Scientist: One lysine on a strand of our target, a Tox-MPTase4 domain-containing protein from Alphaproteobacteria, faces three aspartates of the starting antibody Fv.

The target sequence: MGYKMKSSVAKIIIENGLVEKKALPPGIQGVTYNDGTIAIDKNLSPVQQKIALSHERVHRDQILRGDLSYDDENIYWKGKKYPRKNMKEGFPKLEWEAEAYKKQSKK

The starting Fv: VH: EVQLQQSGAELVKPGASVKLSCTASGFTDTDFDMHWVKQRPEKGLEWIGRIDLESGSTKYDPKFQDKATITADTSSNTAYLQLSSLTSEDTAVYYCAGHQTPPLTYWGQGTTLTVSS VL: DIQMTQSPASLSASVGETVTITCRASGNRDAILAWYQQKQGKSPQLLVYNMKLLKDGVPSRFSGSGSGTQYSLKINSLQPEDFGSYYCQHNVGSIYTFGGGTKLEIK

Folding the sequences together gives this model.
Amino acid sequence: MGYKMKSSVAKIIIENGLVEKKALPPGIQGVTYNDGTIAIDKNLSPVQQKIALSHERVHRDQILRGDLSYDDENIYWKGKKYPRKNMKEGFPKLEWEAEAYKKQSKK
Amino acid sequence: EVQLQQSGAELVKPGASVKLSCTASGFTDTDFDMHWVKQRPEKGLEWIGRIDLESGSTKYDPKFQDKATITADTSSNTAYLQLSSLTSEDTAVYYCAGHQTPPLTYWGQGTTLTVSS
Amino acid sequence: DIQMTQSPASLSASVGETVTITCRASGNRDAILAWYQQKQGKSPQLLVYNMKLLKDGVPSRFSGSGSGTQYSLKINSLQPEDFGSYYCQHNVGSIYTFGGGTKLEIK
């Protein structure tokens, strides 16, 4: 974890208006909600928070363009239902995650 | 084109049970969730519950948990709503509605249920 | 507790006017929010999904907006075919909840 979150968090919130920092469950670095708002784990390093934010902004774009949504049982992607119980966690090869991993942190 | 066709109107006595049906047609290979919605005369819409037509998995609004039972026949793409211990409060139009992905994209024509002594 | 408060309950307007209907949700940011139109004697029909996306064939004079717990449906330049009842609906934890409805009548 690179640098302190204080000024980066404040900038992220001001610039995007819909991003917050809070404690997230273990293994969860960021969350994009169905309303397009984002939460980033406050315990990540500043570098990791930037990467996580880039990742979640892709999911926000997917939601806002109508490709992605979810509930407690399913992920809905491009008109298809994907039951969460049939999923392996952290699947970069899932179509919606593949786009986010490809686009996150362009270095 | 997906179409939802509901069973005909029902006139039943208090204390009886009734089973309404809704058949989906025009399917692709995509999964389909079927929902039931109640609308009493001059009232709003109330969600009862839904069933995944493929898996049979159900979910209910808690206030209907003891009133309604939703089942399906996957081979005929038909969902059923059974309502038990009928009272005058169950007099309503019942809609089926469904989707491959939320929200409720397709709606049936409604089935009128009248509970009268 | 999942509740939807829709307002106003009824609204009179003239053709050509612009109206706004609101919903307050007692849910969280994971809600999938939709708007439906129901003309007298007919089944409801989907207008707006994912808060702001128009279903195909819905005129662009309809628009949805909002985030968090407050959402709006705006109808610009009302047409004779727009009169009827309108319902908001959200899905939280796979529980669907409708607002109480708004009856839009010609003035």

Colleague: That lysine is K81. Antibody residues carry VH or VL, numbered sequentially along each chain; unprefixed residues are the target's. Every structure and outcome here is computed, with no confirmation by experiment.

Scientist: What does VL R29→S do? This CDR-L1 arginine pairs with E20, lies against Y33 and D35, and hydrogen-bonds to T37.

Colleague: It underperforms the start in silico, and no reliable pose emerges. Serine is probably too short to replace those contacts.

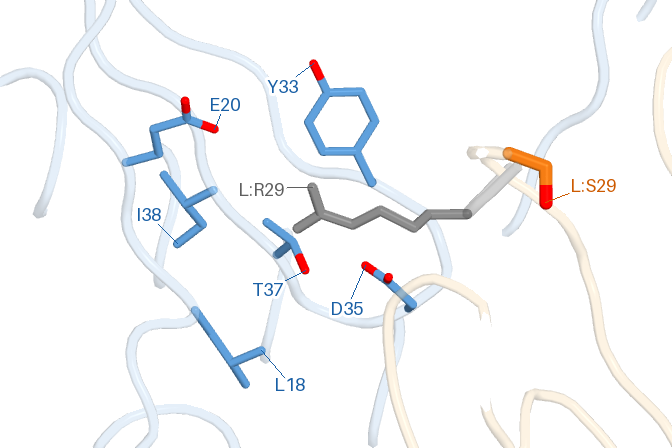
VL R29→S near E20, Y33, D35 and T37, with the old side chain gray, the new orange and target residues blue. Throughout, dashed lines are the polar contacts of just the one model drawn; the text follows the consensus of the predictions, so the two can differ.

Scientist: And VH D33→E with VH P102→W? The aspartate forms a salt bridge with K81; the CDR-H3 proline rests on Y76.

Colleague: The modelled interaction gets much weaker, and the placement is uncertain. Both side chains grow, so either might crowd its partner.

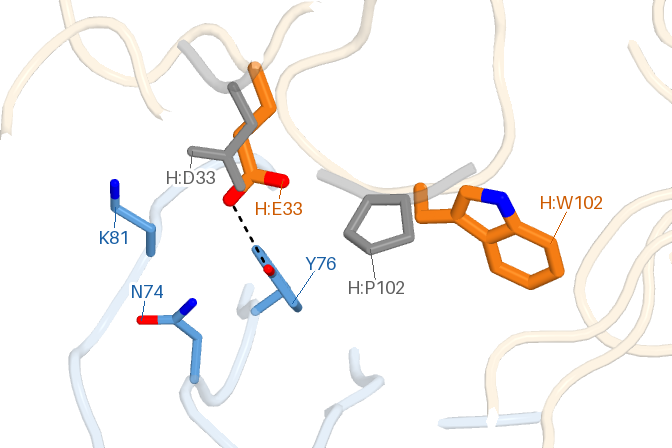
VH D33→E and VH P102→W beside K81 and Y76.

Scientist: Take VH K59→R, VL D30→Y and VL I32→R. The lysine pairs with D72, the aspartate touches Y33, N34 and Y70, and the isoleucine meets N34.

Colleague: The calculation disfavors that variant and offers no dependable pose. Added bulk around N34 may hurt, but the swaps can't be separated.

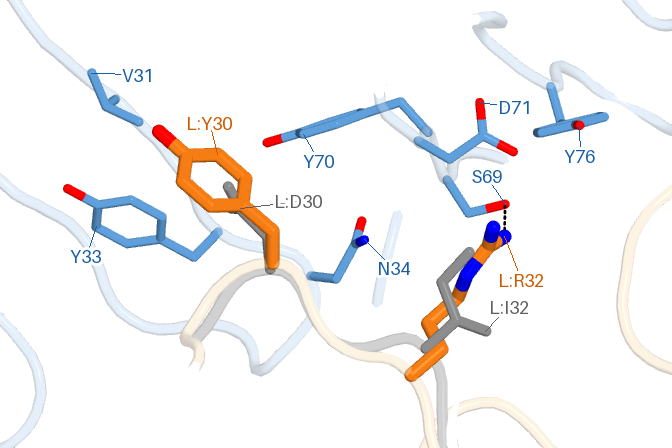
VL D30→Y and VL I32→R among Y33, N34 and Y70.

Scientist: What about VH P102→G alone, at the Y76 contact?

Colleague: It is far less likely to bind, by the model, which cannot place it with confidence. Glycine removes the ring that lay against tyrosine and frees the backbone, so packing, loop stiffness or both probably matter.

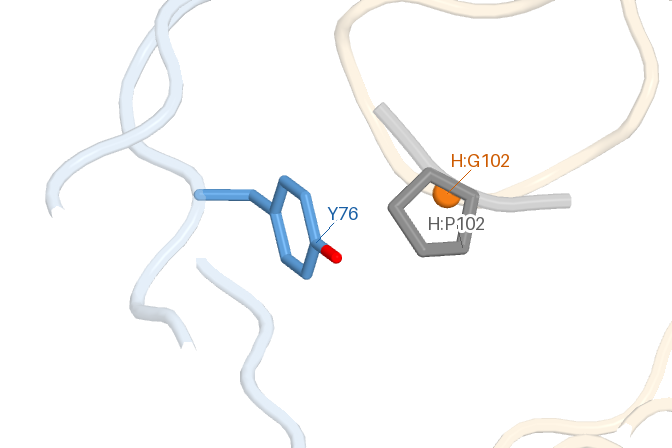
VH P102→G next to Y76.

Scientist: Consider VH T101→P, VL A31→E and VL S94→G. The threonine sits against Y76, G79 and K80, the alanine grazes N34 and D35, and the serine hydrogen-bonds to D71 and D72.

Colleague: Together they underperform badly in silico, with no settled pose. Two hydroxyls disappear and an acid arrives near D35; any of these could contribute.

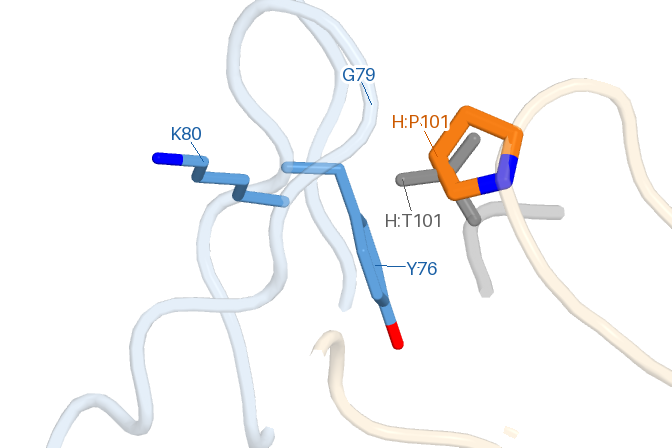
VH T101→P near Y76, G79 and K80, overlaid on the earlier design's pose.

Scientist: How about VH R50→T with VL R29→Q? These arginines form salt bridges with E73 and E20, respectively.

Colleague: The pair is strongly disfavored by the calculation. Its pose is unclear, though removing two positive charges opposite acids is a plausible cause.

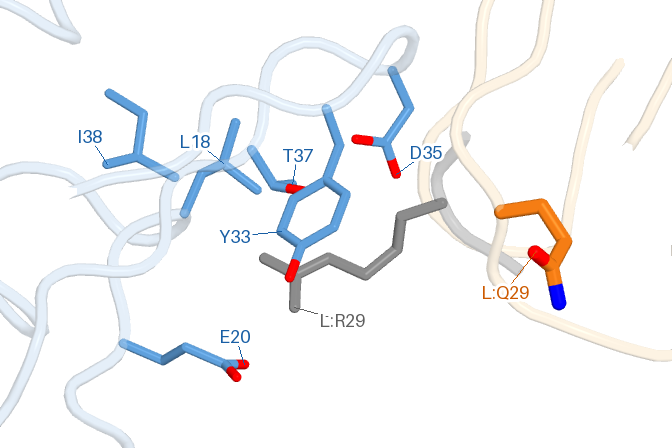
VL R29→Q near E20, Y33 and D35, overlaid on the earlier design's pose.

Scientist: Now VH D52→S, VL K52→R and VL V92→W. The aspartate pairs with K81, the lysine brushes L64, and the valine has no consistent partner.

Colleague: This variant outperforms the start in silico and becomes the running best. The arginine settles against L64 and the tryptophan covers D71 and D72. The serine hardly reaches K81, but VH D31 now pairs with it. VL G93 gains a backbone hydrogen bond to D72, while VL S94 loses its bond there and VL R29 its backbone bond to D35. Broader packing may explain the gain, though no swap is isolated.

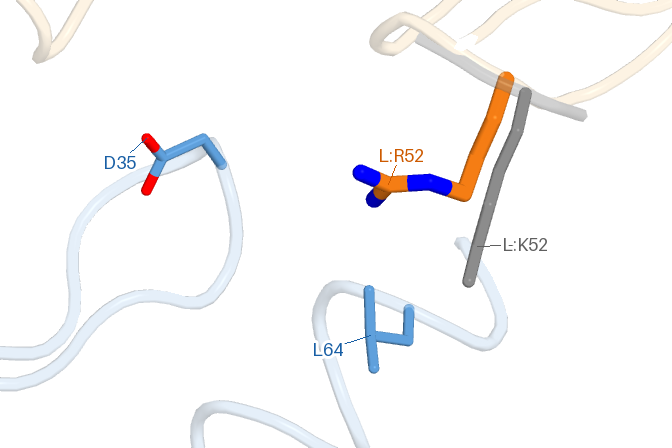
VL K52→R beside L64 and D35.

Scientist: From there, VH D31→N, VH P102→E and VL R29→K? The old residues meet K81, Y76, and E20 plus Y33, respectively.

Colleague: The modelled interaction becomes much weaker, leaving no trustworthy pose. Losing the proline could suffice, judging by the glycine variant, and asparagine also gives up the charge facing K81.

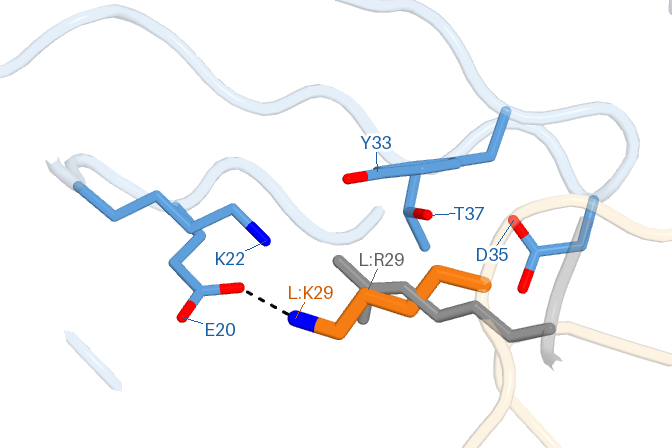
VL R29→K near E20, K22 and Y33.

Scientist: What of VL R29→Y with VL W92→L? The arginine holds E20 and Y33 but sits near the like-charged K22; the tryptophan lies over D71 and D72.

Colleague: The calculation rates it about level, so the running best stays. Tyrosine only skims S8 and K11. Leucine bonds to D72 backbone to backbone, while VL G93 loses its bond there. Apparently the E20 salt bridge is dispensable here, unless the swaps offset each other.

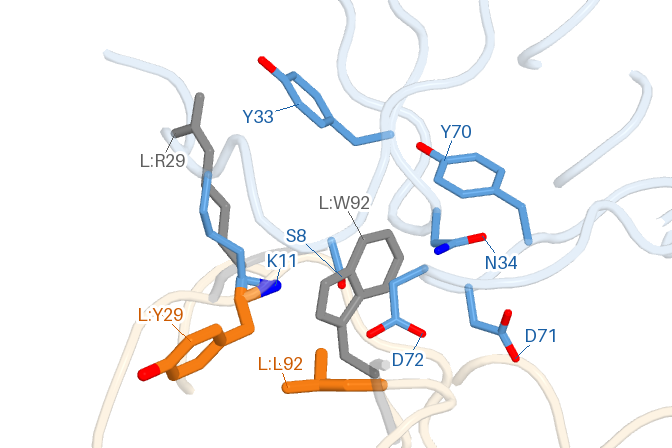
VL R29→Y and VL W92→L with S8, K11, D71 and D72.

Scientist: And VL D30→N by itself? The aspartate lies against Y33 and Y70, with a backbone hydrogen bond to N34.

Colleague: It is more likely to bind, by the model, and becomes the running best. Asparagine keeps Y33 and the backbone bond, adding hydrogen bonds to N34 and Y70. An amide can donate as well as accept, and it sheds a negative charge near an acidic surface, which probably explains the gain.

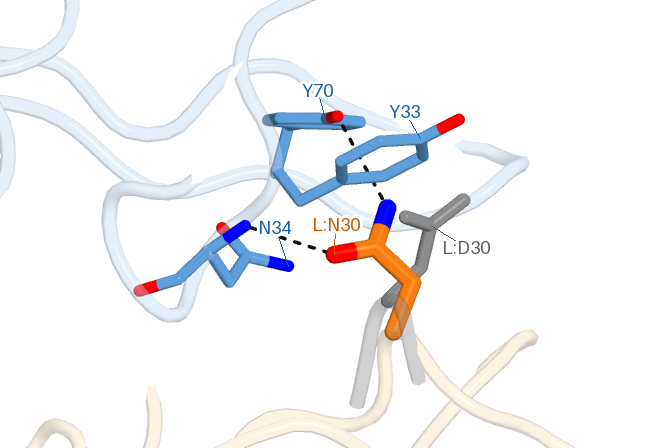
VL D30→N among Y33, N34 and Y70.

Scientist: Suppose VH S52→Y, VH P102→S and VL M51→I. The serine has no regular contact, the proline meets Y76, and the methionine rests on D35.

Colleague: That underperforms the running best by a wide margin in silico. The pose shifts, and both VH S102 and VH T101 lose Y76. The new tyrosine just grazes K81, while isoleucine meets N34 and D35. The lost proline is again a reasonable suspect.

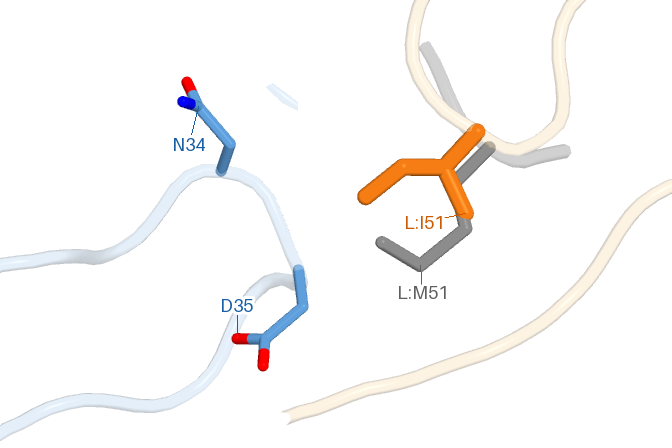
VL M51→I beside N34 and D35.

Scientist: What happens with VH D31→R, VL N50→D and VL G93→Y? The aspartate pairs with K81, the asparagine lightly touches G66 and S69, and the glycine's backbone bonds to D72.

Colleague: The modelled interaction weakens sharply, and the docking is uncertain. Arginine might repel K81 or tyrosine might crowd D72, but neither is tested alone.

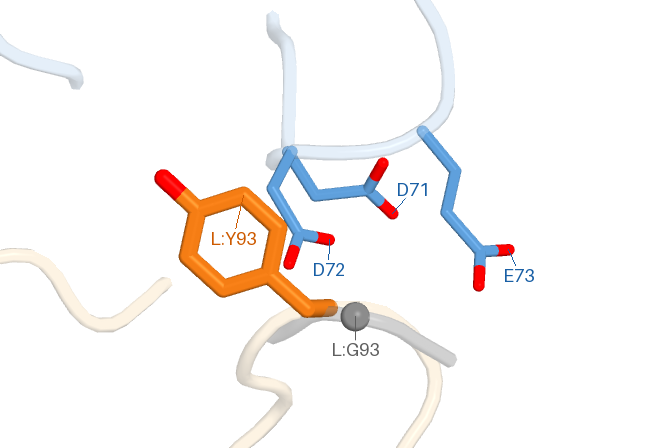
VL G93→Y near D71, D72 and E73, overlaid on the earlier design's pose.

Scientist: How does VL N91→L fare? That CDR-L3 asparagine makes only glancing contact with D71.

Colleague: It is disfavored by the calculation. Leucine touches D71 just as lightly, but VL N30 loses a hydrogen bond to N34 and VL W92 comes off Y70. The asparagine may help position its neighbors.

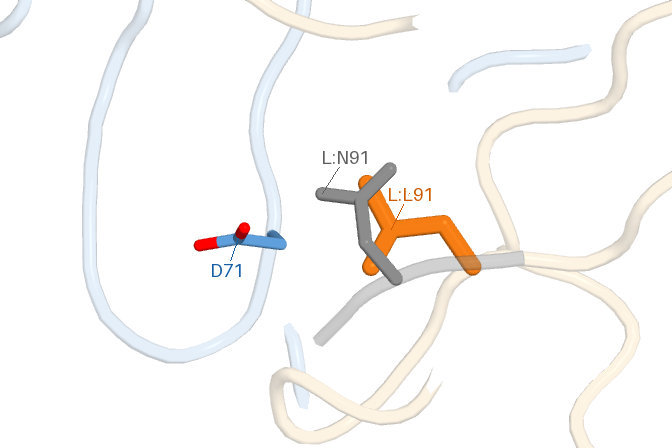
VL N91→L next to D71.

Scientist: And VH R50→Y, at the salt bridge with E73?

Colleague: By the model, it is less likely to bind. Tyrosine scarcely reaches E73, and VL G93 loses its backbone bond to D72. A neutral ring seems a poor substitute for positive charge beside these acids.

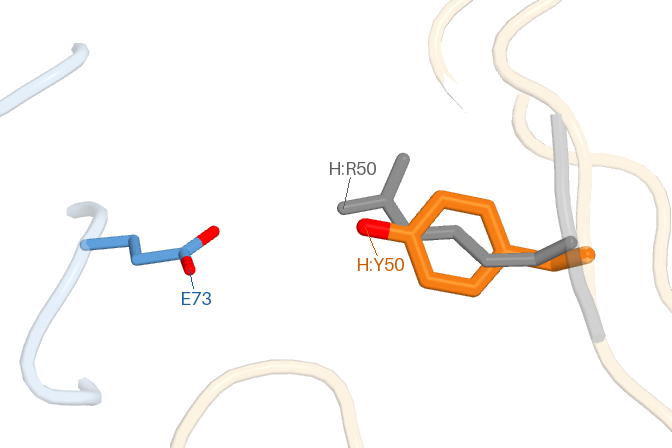
VH R50→Y facing E73.

Scientist: What about VL I32→L with VL G93→S? The isoleucine by now rests on Y76, and the glycine bonds to D72 through its backbone.

Colleague: The modelled interaction gets stronger, making this the running best. Leucine lies against N34, and serine keeps the backbone bond while adding another to D72, although VL G68 loses its bond to D35. The new hydroxyl may help, but the credit can't be divided.

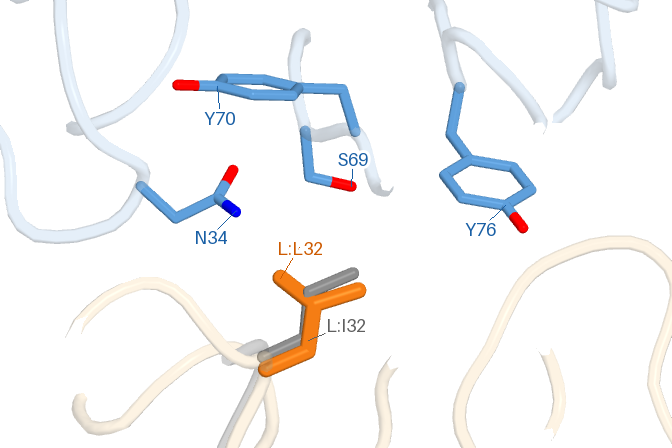
VL I32→L among N34, S69, Y70 and Y76.

Scientist: Which design is best overall?

Colleague: That one, carrying VH D52→S and VL D30→N, I32→L, K52→R, V92→W and G93→S. It far outperforms the start in silico, though its predicted interface is only moderately confident.

Its sequence: VH: EVQLQQSGAELVKPGASVKLSCTASGFTDTDFDMHWVKQRPEKGLEWIGRISLESGSTKYDPKFQDKATITADTSSNTAYLQLSSLTSEDTAVYYCAGHQTPPLTYWGQGTTLTVSS VL: DIQMTQSPASLSASVGETVTITCRASGNRNALLAWYQQKQGKSPQLLVYNMRLLKDGVPSRFSGSGSGTQYSLKINSLQPEDFGSYYCQHNWSSIYTFGGGTKLEIK

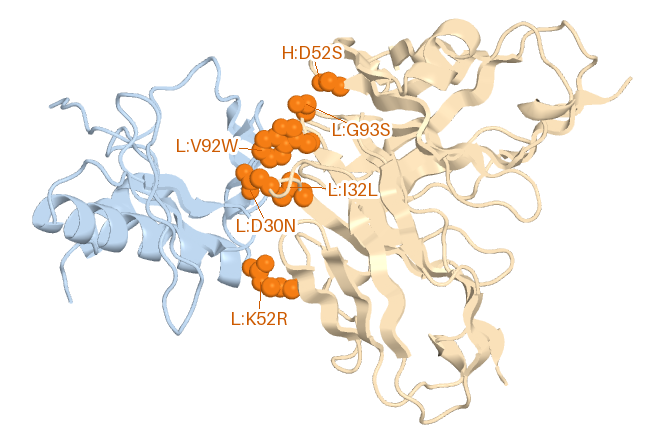
The final complex, target pale blue and binder pale orange, with side chains that differ from the start as orange spheres.

Scientist: So what does this target want from a binder?

Colleague: The predictions favor proline at VH 102 against Y76, and a neutral amide at VL 30 bonding to N34 and Y70. Single swaps also support keeping VL N91 and VH R50, although VH K59 is what pairs with E73 in the final model. VL R29, now paired with D35, is preferred over serine.

With less direct support, they favor aspartates at VH 31 and 33 for K81, arginine at VL 52 against L64, a large hydrophobic residue at VL 92 over D71 and D72, and serines at VL 93 and 94 for D72 and E73. They argue against replacing the proline, putting an acid at VL 30, or removing the positive charge at VH 50.